An antibody Fv against a Pectobacterium cell wall-binding protein

The starting design was an antibody Fv whose two chains met over a loop of its target, a cell wall-binding protein from Pectobacterium. All structures and binding outcomes here are predictions, with no measurements behind them.

Target: MKKHSLLAIIISSSFFLAGCSDEPSEKDIYNAFNDAIEDSRNASGLTGYNPEFLNNMLKSIKKINCSEQQGKNYKCNIEIVIENKKVEREVNLTKTDKGWRIPDRIF

Starting design: VH: QVQLVQSGAEVKKPGASVKVSCKASGYTGRMDGIHWVRQAPGQGLEWMGRIIPDVALSKYAPRLQDRVTMTRDTSTSTVYMELSSLRSEDTAVYYCARNGGFITDYWGQGTTVTVSS VL: DVVMTQSPLSLPVTLGQPASISCKSSQSLVDDKGYTFLNWFQQRPGQSPRRLIYEASKRASGVPDRFSGSGSGTDFTLKISRVEAEDVGVYYCMQEFKSPFTFGQGTRLEIK

This is the structural model for those sequences.
Amino acid sequence: MKKHSLLAIIISSSFFLAGCSDEPSEKDIYNAFNDAIEDSRNASGLTGYNPEFLNNMLKSIKKINCSEQQGKNYKCNIEIVIENKKVEREVNLTKTDKGWRIPDRIF
Amino acid sequence: QVQLVQSGAEVKKPGASVKVSCKASGYTGRMDGIHWVRQAPGQGLEWMGRIIPDVALSKYAPRLQDRVTMTRDTSTSTVYMELSSLRSEDTAVYYCARNGGFITDYWGQGTTVTVSS
Amino acid sequence: DVVMTQSPLSLPVTLGQPASISCKSSQSLVDDKGYTFLNWFQQRPGQSPRRLIYEASKRASGVPDRFSGSGSGTDFTLKISRVEAEDVGVYYCMQEFKSPFTFGQGTRLEIK
Repeated sequence: MKKHSLLAIIISSSFFLAGCSDEPSEKDIYNAFNDAIEDSRNASGLTGYNPEFLNNMLKSIKKINCSEQQGKNYKCNIEIVIENKKVEREVNLTKTDKGWRIPDRIF
Repeated sequence: QVQLVQSGAEVKKPGASVKVSCKASGYTGRMDGIHWVRQAPGQGLEWMGRIIPDVALSKYAPRLQDRVTMTRDTSTSTVYMELSSLRSEDTAVYYCARNGGFITDYWGQGTTVTVSS
Repeated sequence: DVVMTQSPLSLPVTLGQPASISCKSSQSLVDDKGYTFLNWFQQRPGQSPRRLIYEASKRASGVPDRFSGSGSGTDFTLKISRVEAEDVGVYYCMQEFKSPFTFGQGTRLEIK
């Protein structure tokens, strides 16, 4: 009588994927804002915003936190400087084939 | 076609203040700027300043900064420009204008303010 | 403040002929990324201004291709290839490079 011993080795969570993150980084948020500026320039121009304003706003972006909504969609709280005042804002980001995008029109 | 709708004409005495409204239908709380530009009779255009209504932050032309205040009411999608200590040279048509993103700028119809000397 | 100087200030033109308007800025309007913050506006009689050209040479949405802008640095030109009756009005250059934003004096275009 031959006994088959099934060793079920459940290797759950033994794959540690270090460095993977599903949420947008601060750099991803910066790039998404920069892409929104570029899209406005290509469509109809980014009128009413001088270079100092745009550069100061972009350089000031700080990620506070992000929360997953569904799939590749995140709500992120950020700090930005507008006219020398720190402002907290919520932005939506969506992962696309071209990277992180802000689906809402900012400009 | 979307347009900004401004309040009606005003007649003021020197030393008074005027408050002009500009209602923008479809306001969404974006980083759009609402600019104010004025034009004295037979004269060119003068930029007065800009408000970003979403955050209620303003930048004023230095020549006017002591007399101009721009405010907003997000519940009615309306911005206001108030000019105090009026002088005869403040007689002008006052325009609001919104940066239009991908389509075009939107301009109000203008508000005539007359300051009797 | 950036001073914007237009010439001519008065421009009578025969219907169907070209028109050219010059604008000079007191300093360069180009940023460190190469974008030029020069605009052209049209104001028809009794109407609000409208943007014709942004970034020196790009037509705003809905602007006929008979309008073209050119120039670099401090010297800019608006051209109308064939003036039509509806082109009567005042044309302004305007810089958005540095606050406060400033306009040229205006060029009044009229049909002879």

Both chains gripped the target loop from S44 to P51, while CDR-H1 reached I106 and CDR-H2 lay across I82 to R89. Numbering is sequential along each chain, and residues without a heavy-chain or light-chain label belong to the target. Each variant was made from the current lead, initially this design.

The first variant changed Y to K at light-chain position 35 and F to Y at light-chain position 37. The original tyrosine hydrogen-bonded to E38 and leaned on R41; the phenylalanine covered P51. This looked like a far worse predicted binder than the current lead. No reliable complex emerged, so neither mutation could be singled out.

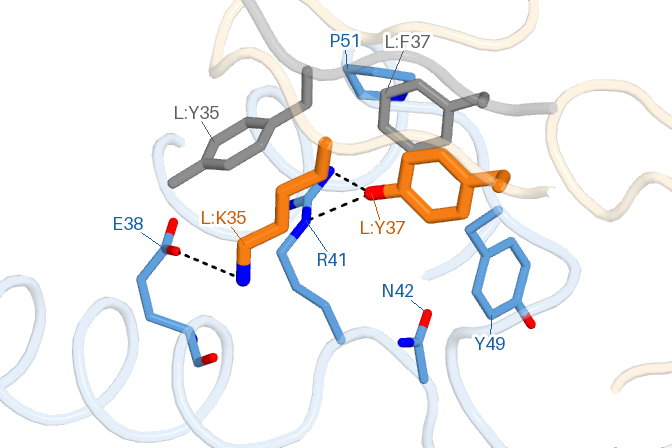
Light-chain Y to K at position 35 and F to Y at 37, with old side chains gray, new ones orange, and target E38, R41 and P51 blue. Each close-up shows one of several predicted models, with close polar atoms joined by dashes; a bond that most other predictions lack is treated as absent in the text.

Next came V to N at heavy-chain position 55, which rested against I82 and V87, and F to L at light-chain position 97, which touched P51. Against the current lead, the variant ranked far lower for predicted binding. Its placement was uncertain, though a polar amide may suit that hydrophobic patch poorly.

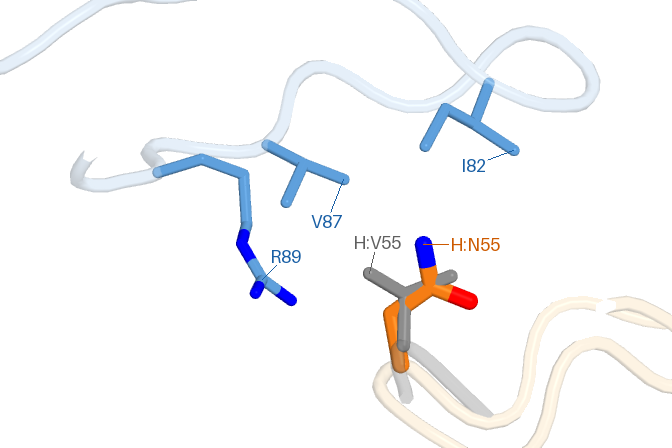
Heavy-chain V to N at position 55, overlaid on the earlier pose near I82 and V87.

Another variant combined R to Q at heavy-chain position 50 with L to Y at heavy-chain position 57. The arginine formed a salt bridge with E83 and a hydrogen bond to the G48 backbone; the leucine touched I82 and K85. Together they shifted predicted binding very unfavorably. The complex was too uncertain to interpret, but lost charge and added bulk were both plausible causes.

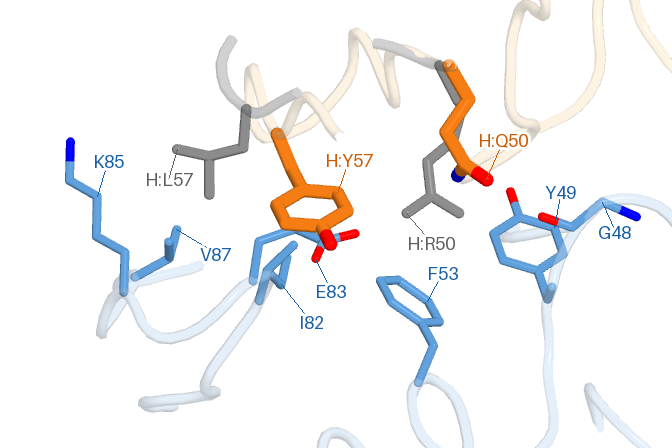
Heavy-chain R to Q at position 50 and L to Y at 57, overlaid on the earlier pose near G48, I82, E83 and K85.

Heavy-chain position 57, against I82 and K85, was then changed alone, from L to V. Predicted binding improved greatly, and this became the current lead. Valine kept both contacts and added E83, while light-chain F101 picked up Y49. The shorter side chain probably let the surfaces settle closer.

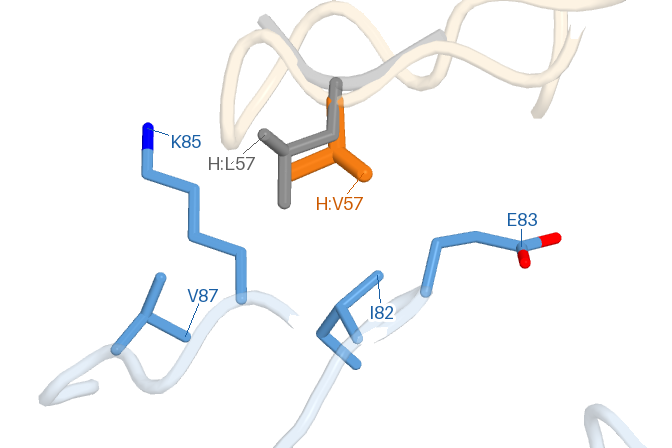
Heavy-chain L to V at position 57, beside I82, E83 and K85.

G to A at heavy-chain position 33 came with F to W at light-chain position 101. The glycine backbone hydrogen-bonded to Y49, and the phenylalanine lay along G48, Y49 and N50. The pair reduced computed affinity. Alanine only grazed Y49, tryptophan lost N50, and heavy-chain R30 and R50 lost hydrogen bonds, although light-chain K33 gained a salt bridge to E38. Extra bulk may have disturbed the seating of the loop.

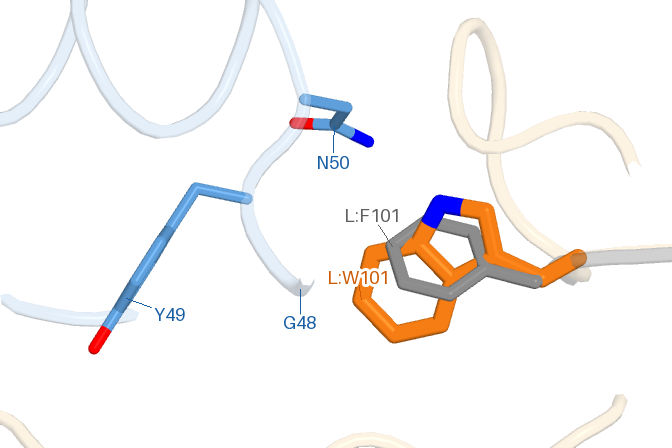
Light-chain F to W at position 101, beside G48, Y49 and N50.

The next heavy-chain pair was R to K at position 50, the partner of G48 and E83, and V to E at position 57, which contacted I82, E83 and K85. The variant was expected to fall far short of the current lead. It gave no dependable structure; lysine's shorter reach or a carboxylate beside E83 could have been responsible.

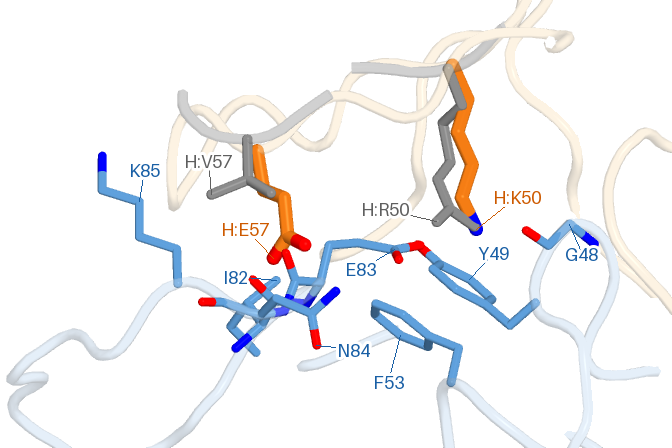
Heavy-chain R to K at position 50 and V to E at 57, overlaid on the earlier pose near G48, E83 and K85.

R to G at heavy-chain position 30 was paired with Y to E at light-chain position 35. The arginine sat near R89 and hydrogen-bonded to the backbones of E90, R105 and I106; the tyrosine engaged E38 and R41. In the model this looked like a much poorer binder. The Fv sat differently, with glycine brushing R89 and glutamate forming a salt bridge to target R101, suggesting that the original arrangement had lost an anchor.

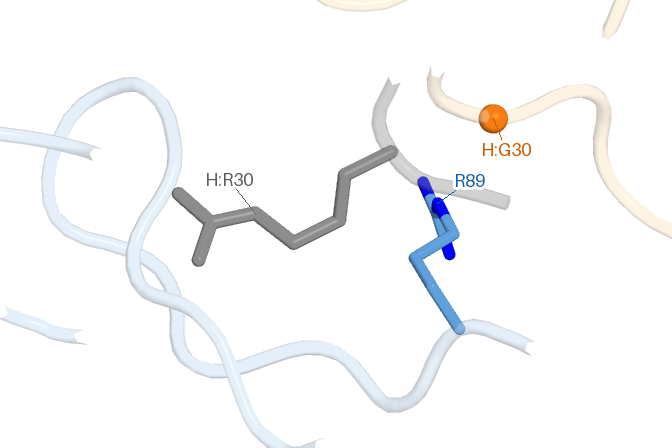
Heavy-chain R to G at position 30 near R89, with the old binder overlaid on the new pose.

Then came M to L at heavy-chain position 31 and A to D at heavy-chain position 56. Methionine nestled against I82, I106 and F107, its backbone bonding to Y49 and I106; alanine grazed K85. The variant ranked higher for predicted binding and became the current lead. Both positions kept their contacts, and heavy-chain N99 lost a hydrogen bond to T47, so the contacts did not explain the gain.

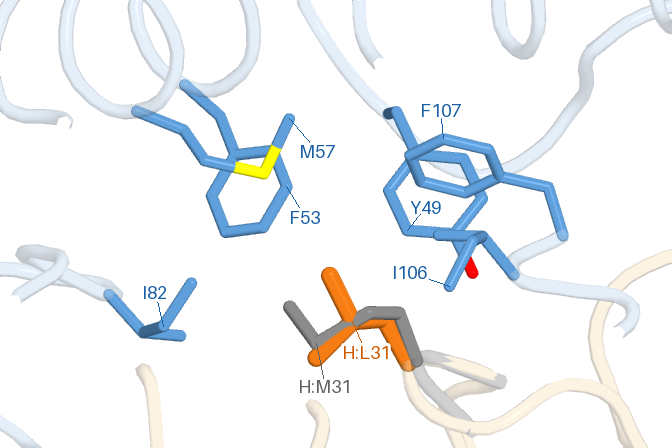
Heavy-chain M to L at position 31, among Y49, I82, I106 and F107.

E to T at light-chain position 96 replaced a residue that hydrogen-bonded to the G48 backbone. It left predicted binding where it was and was not kept. Threonine rested against T47, which gained a hydrogen bond from light-chain R51, perhaps an even trade.

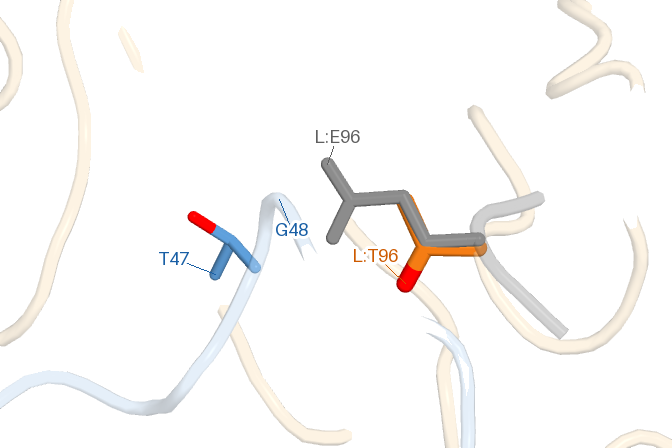
Light-chain E to T at position 96, beside T47 and G48.

L to D at heavy-chain position 31 accompanied G to Y at heavy-chain position 101. Leucine lay against I82, I106 and F107, while glycine skimmed S44 and R105. Modelled binding declined. Aspartate gave up those hydrophobic contacts and paired with R89, which lost its salt bridge to heavy-chain D54. Tyrosine reached R105 and F107, apparently without making up the loss.

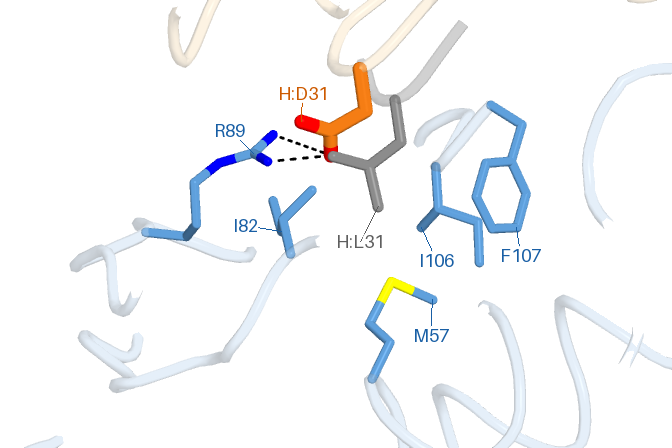
Heavy-chain L to D at position 31, near I82, R89, I106 and F107.

I to Q at heavy-chain position 52 replaced a side chain resting on F53. The mutation lowered predicted affinity. Glutamine made only glancing contact with Y49 and F53, and the lost nonpolar packing probably outweighed a new hydrogen bond from heavy-chain R50 to target N50.

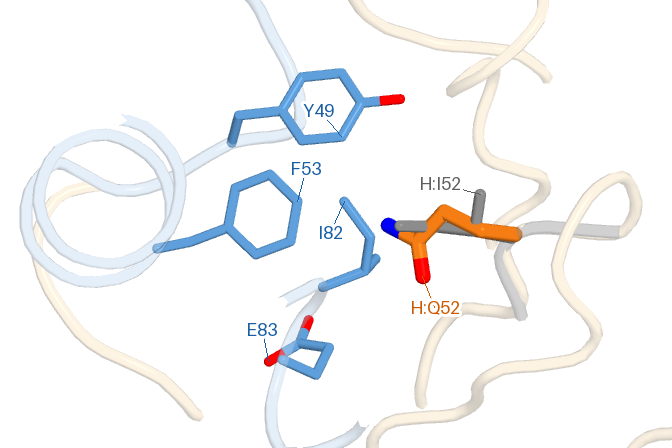
Heavy-chain I to Q at position 52, beside Y49 and F53.

F to Y at light-chain position 97, against P51, was combined with K to L at light-chain position 98, which hardly reached N50. The variant was expected to roughly equal the current lead, which stayed. Both contacts were unchanged, suggesting that either ring served against the proline.

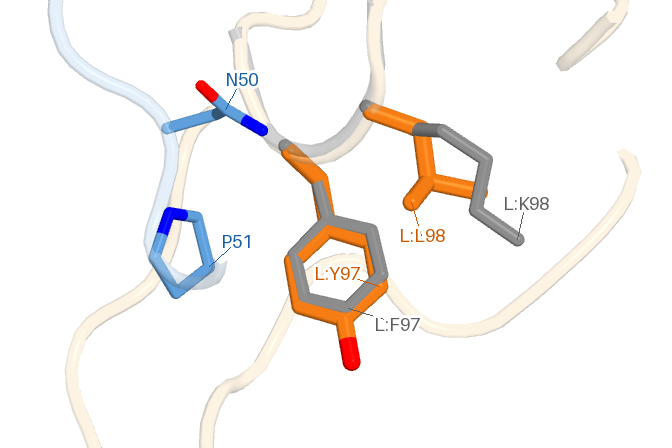
Light-chain F to Y at position 97 and K to L at 98, beside N50 and P51.

T to S at heavy-chain position 28 trimmed a residue that brushed R105. It looked like neither a better nor a worse predicted binder and was set aside. Serine made no consistent contact, so this position probably contributed little.

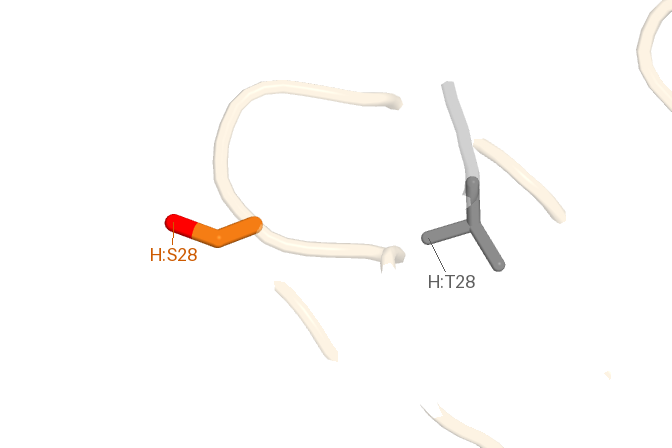
Heavy-chain T to S at position 28, with the old binder overlaid on the new pose and no target residue near enough to draw.

N to Q at heavy-chain position 99, against T47, came with F to I at light-chain position 97, against P51. The variant ranked about equally for predicted binding, leaving the current lead in place. Isoleucine still covered P51, so a ring seemed unnecessary. Glutamine only skirted T47 to Y49, possibly offset by a new backbone hydrogen bond between heavy-chain G100 and T47.

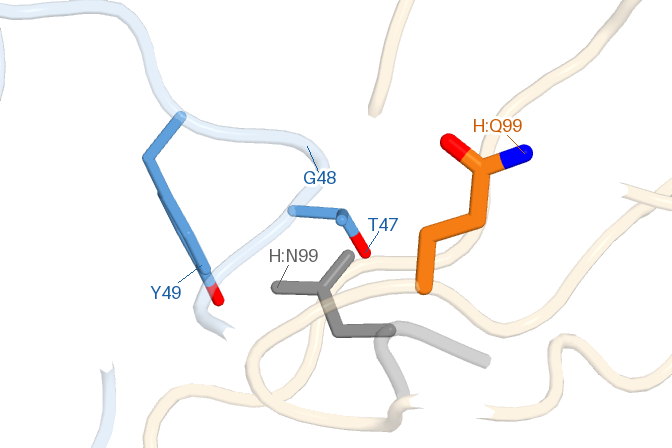
Heavy-chain N to Q at position 99, beside T47, G48 and Y49.

N to L at heavy-chain position 99 was then combined with E to T at light-chain position 96, replacing residues that contacted T47 and the G48 backbone, respectively. The pair shifted predicted binding favorably and entered the current lead. Leucine spanned T47 and G48, and threonine hydrogen-bonded to the T47 backbone. Heavy-chain H35 gained a hydrogen bond to G48, as did heavy-chain G101 to both S44 and G45, while heavy-chain F102 lost one to S44. Since threonine alone had been neutral, the leucine, alone or with it, probably seated the loop better.

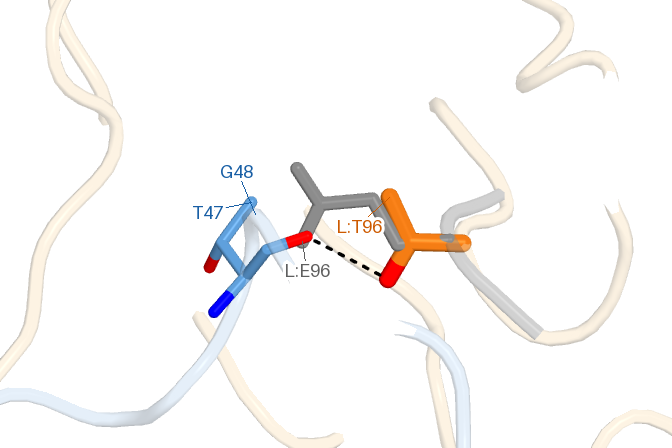
Light-chain E to T at position 96, shown with T47 and G48.

G to K at heavy-chain position 101 was paired with F to V at heavy-chain position 102. Glycine made backbone hydrogen bonds with S44 and G45; phenylalanine made one with F107 and touched A43 and R105. Predicted binding declined. Both new residues bonded to S44, but lysine lay against F107 and the like-charged R105, and valine lost the phenylalanine's contacts. Repulsion, lost packing or both could account for this.

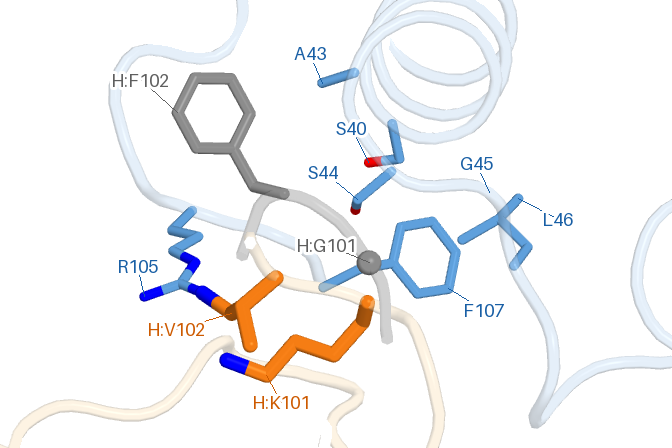
Heavy-chain G to K at position 101 and F to V at 102, near A43, S44, R105 and F107.

The best design carried heavy-chain M to L at position 31, A to D at 56, L to V at 57 and N to L at 99, plus light-chain E to T at 96. Its predicted binding was far better than the start's, with a confidently modelled interface.

Final design: VH: QVQLVQSGAEVKKPGASVKVSCKASGYTGRLDGIHWVRQAPGQGLEWMGRIIPDVDVSKYAPRLQDRVTMTRDTSTSTVYMELSSLRSEDTAVYYCARLGGFITDYWGQGTTVTVSS VL: DVVMTQSPLSLPVTLGQPASISCKSSQSLVDDKGYTFLNWFQQRPGQSPRRLIYEASKRASGVPDRFSGSGSGTDFTLKISRVEAEDVGVYYCMQTFKSPFTFGQGTRLEIK

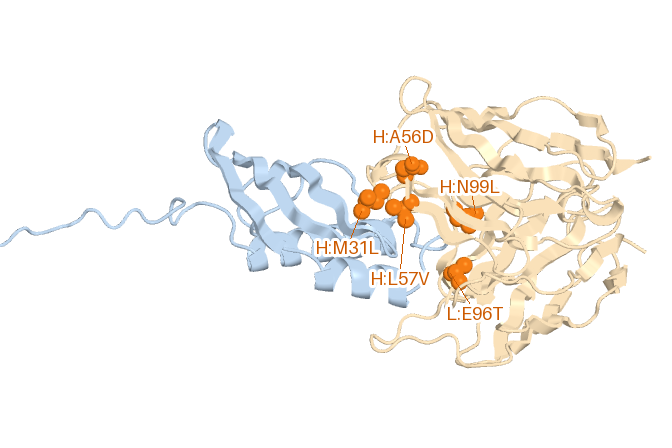
The final complex, with the target pale blue, the binder pale orange and side chains differing from the start as orange spheres.

The predictions favor a close fit around the target's S44 to P51 loop: heavy-chain L99 together with light-chain T96 at T47, glycines at heavy-chain 33 and 101, and light-chain F101 along G48 to N50. Against P51, light-chain 97 accepted phenylalanine, tyrosine or isoleucine. Nearby, they favor aliphatic side chains at heavy-chain 31, 52, 55 and 57, facing F53, I82, V87 and I106, with the clearest evidence for isoleucine at 52 and a compact valine at 57. They also favor retaining heavy-chain R30, R50 and F102 and light-chain Y35, although these were changed only in pairs. With the same caution about paired mutations, they argue against polar residues on the hydrophobic patches, extra bulk at the two glycines, and like charges beside E83 or R105.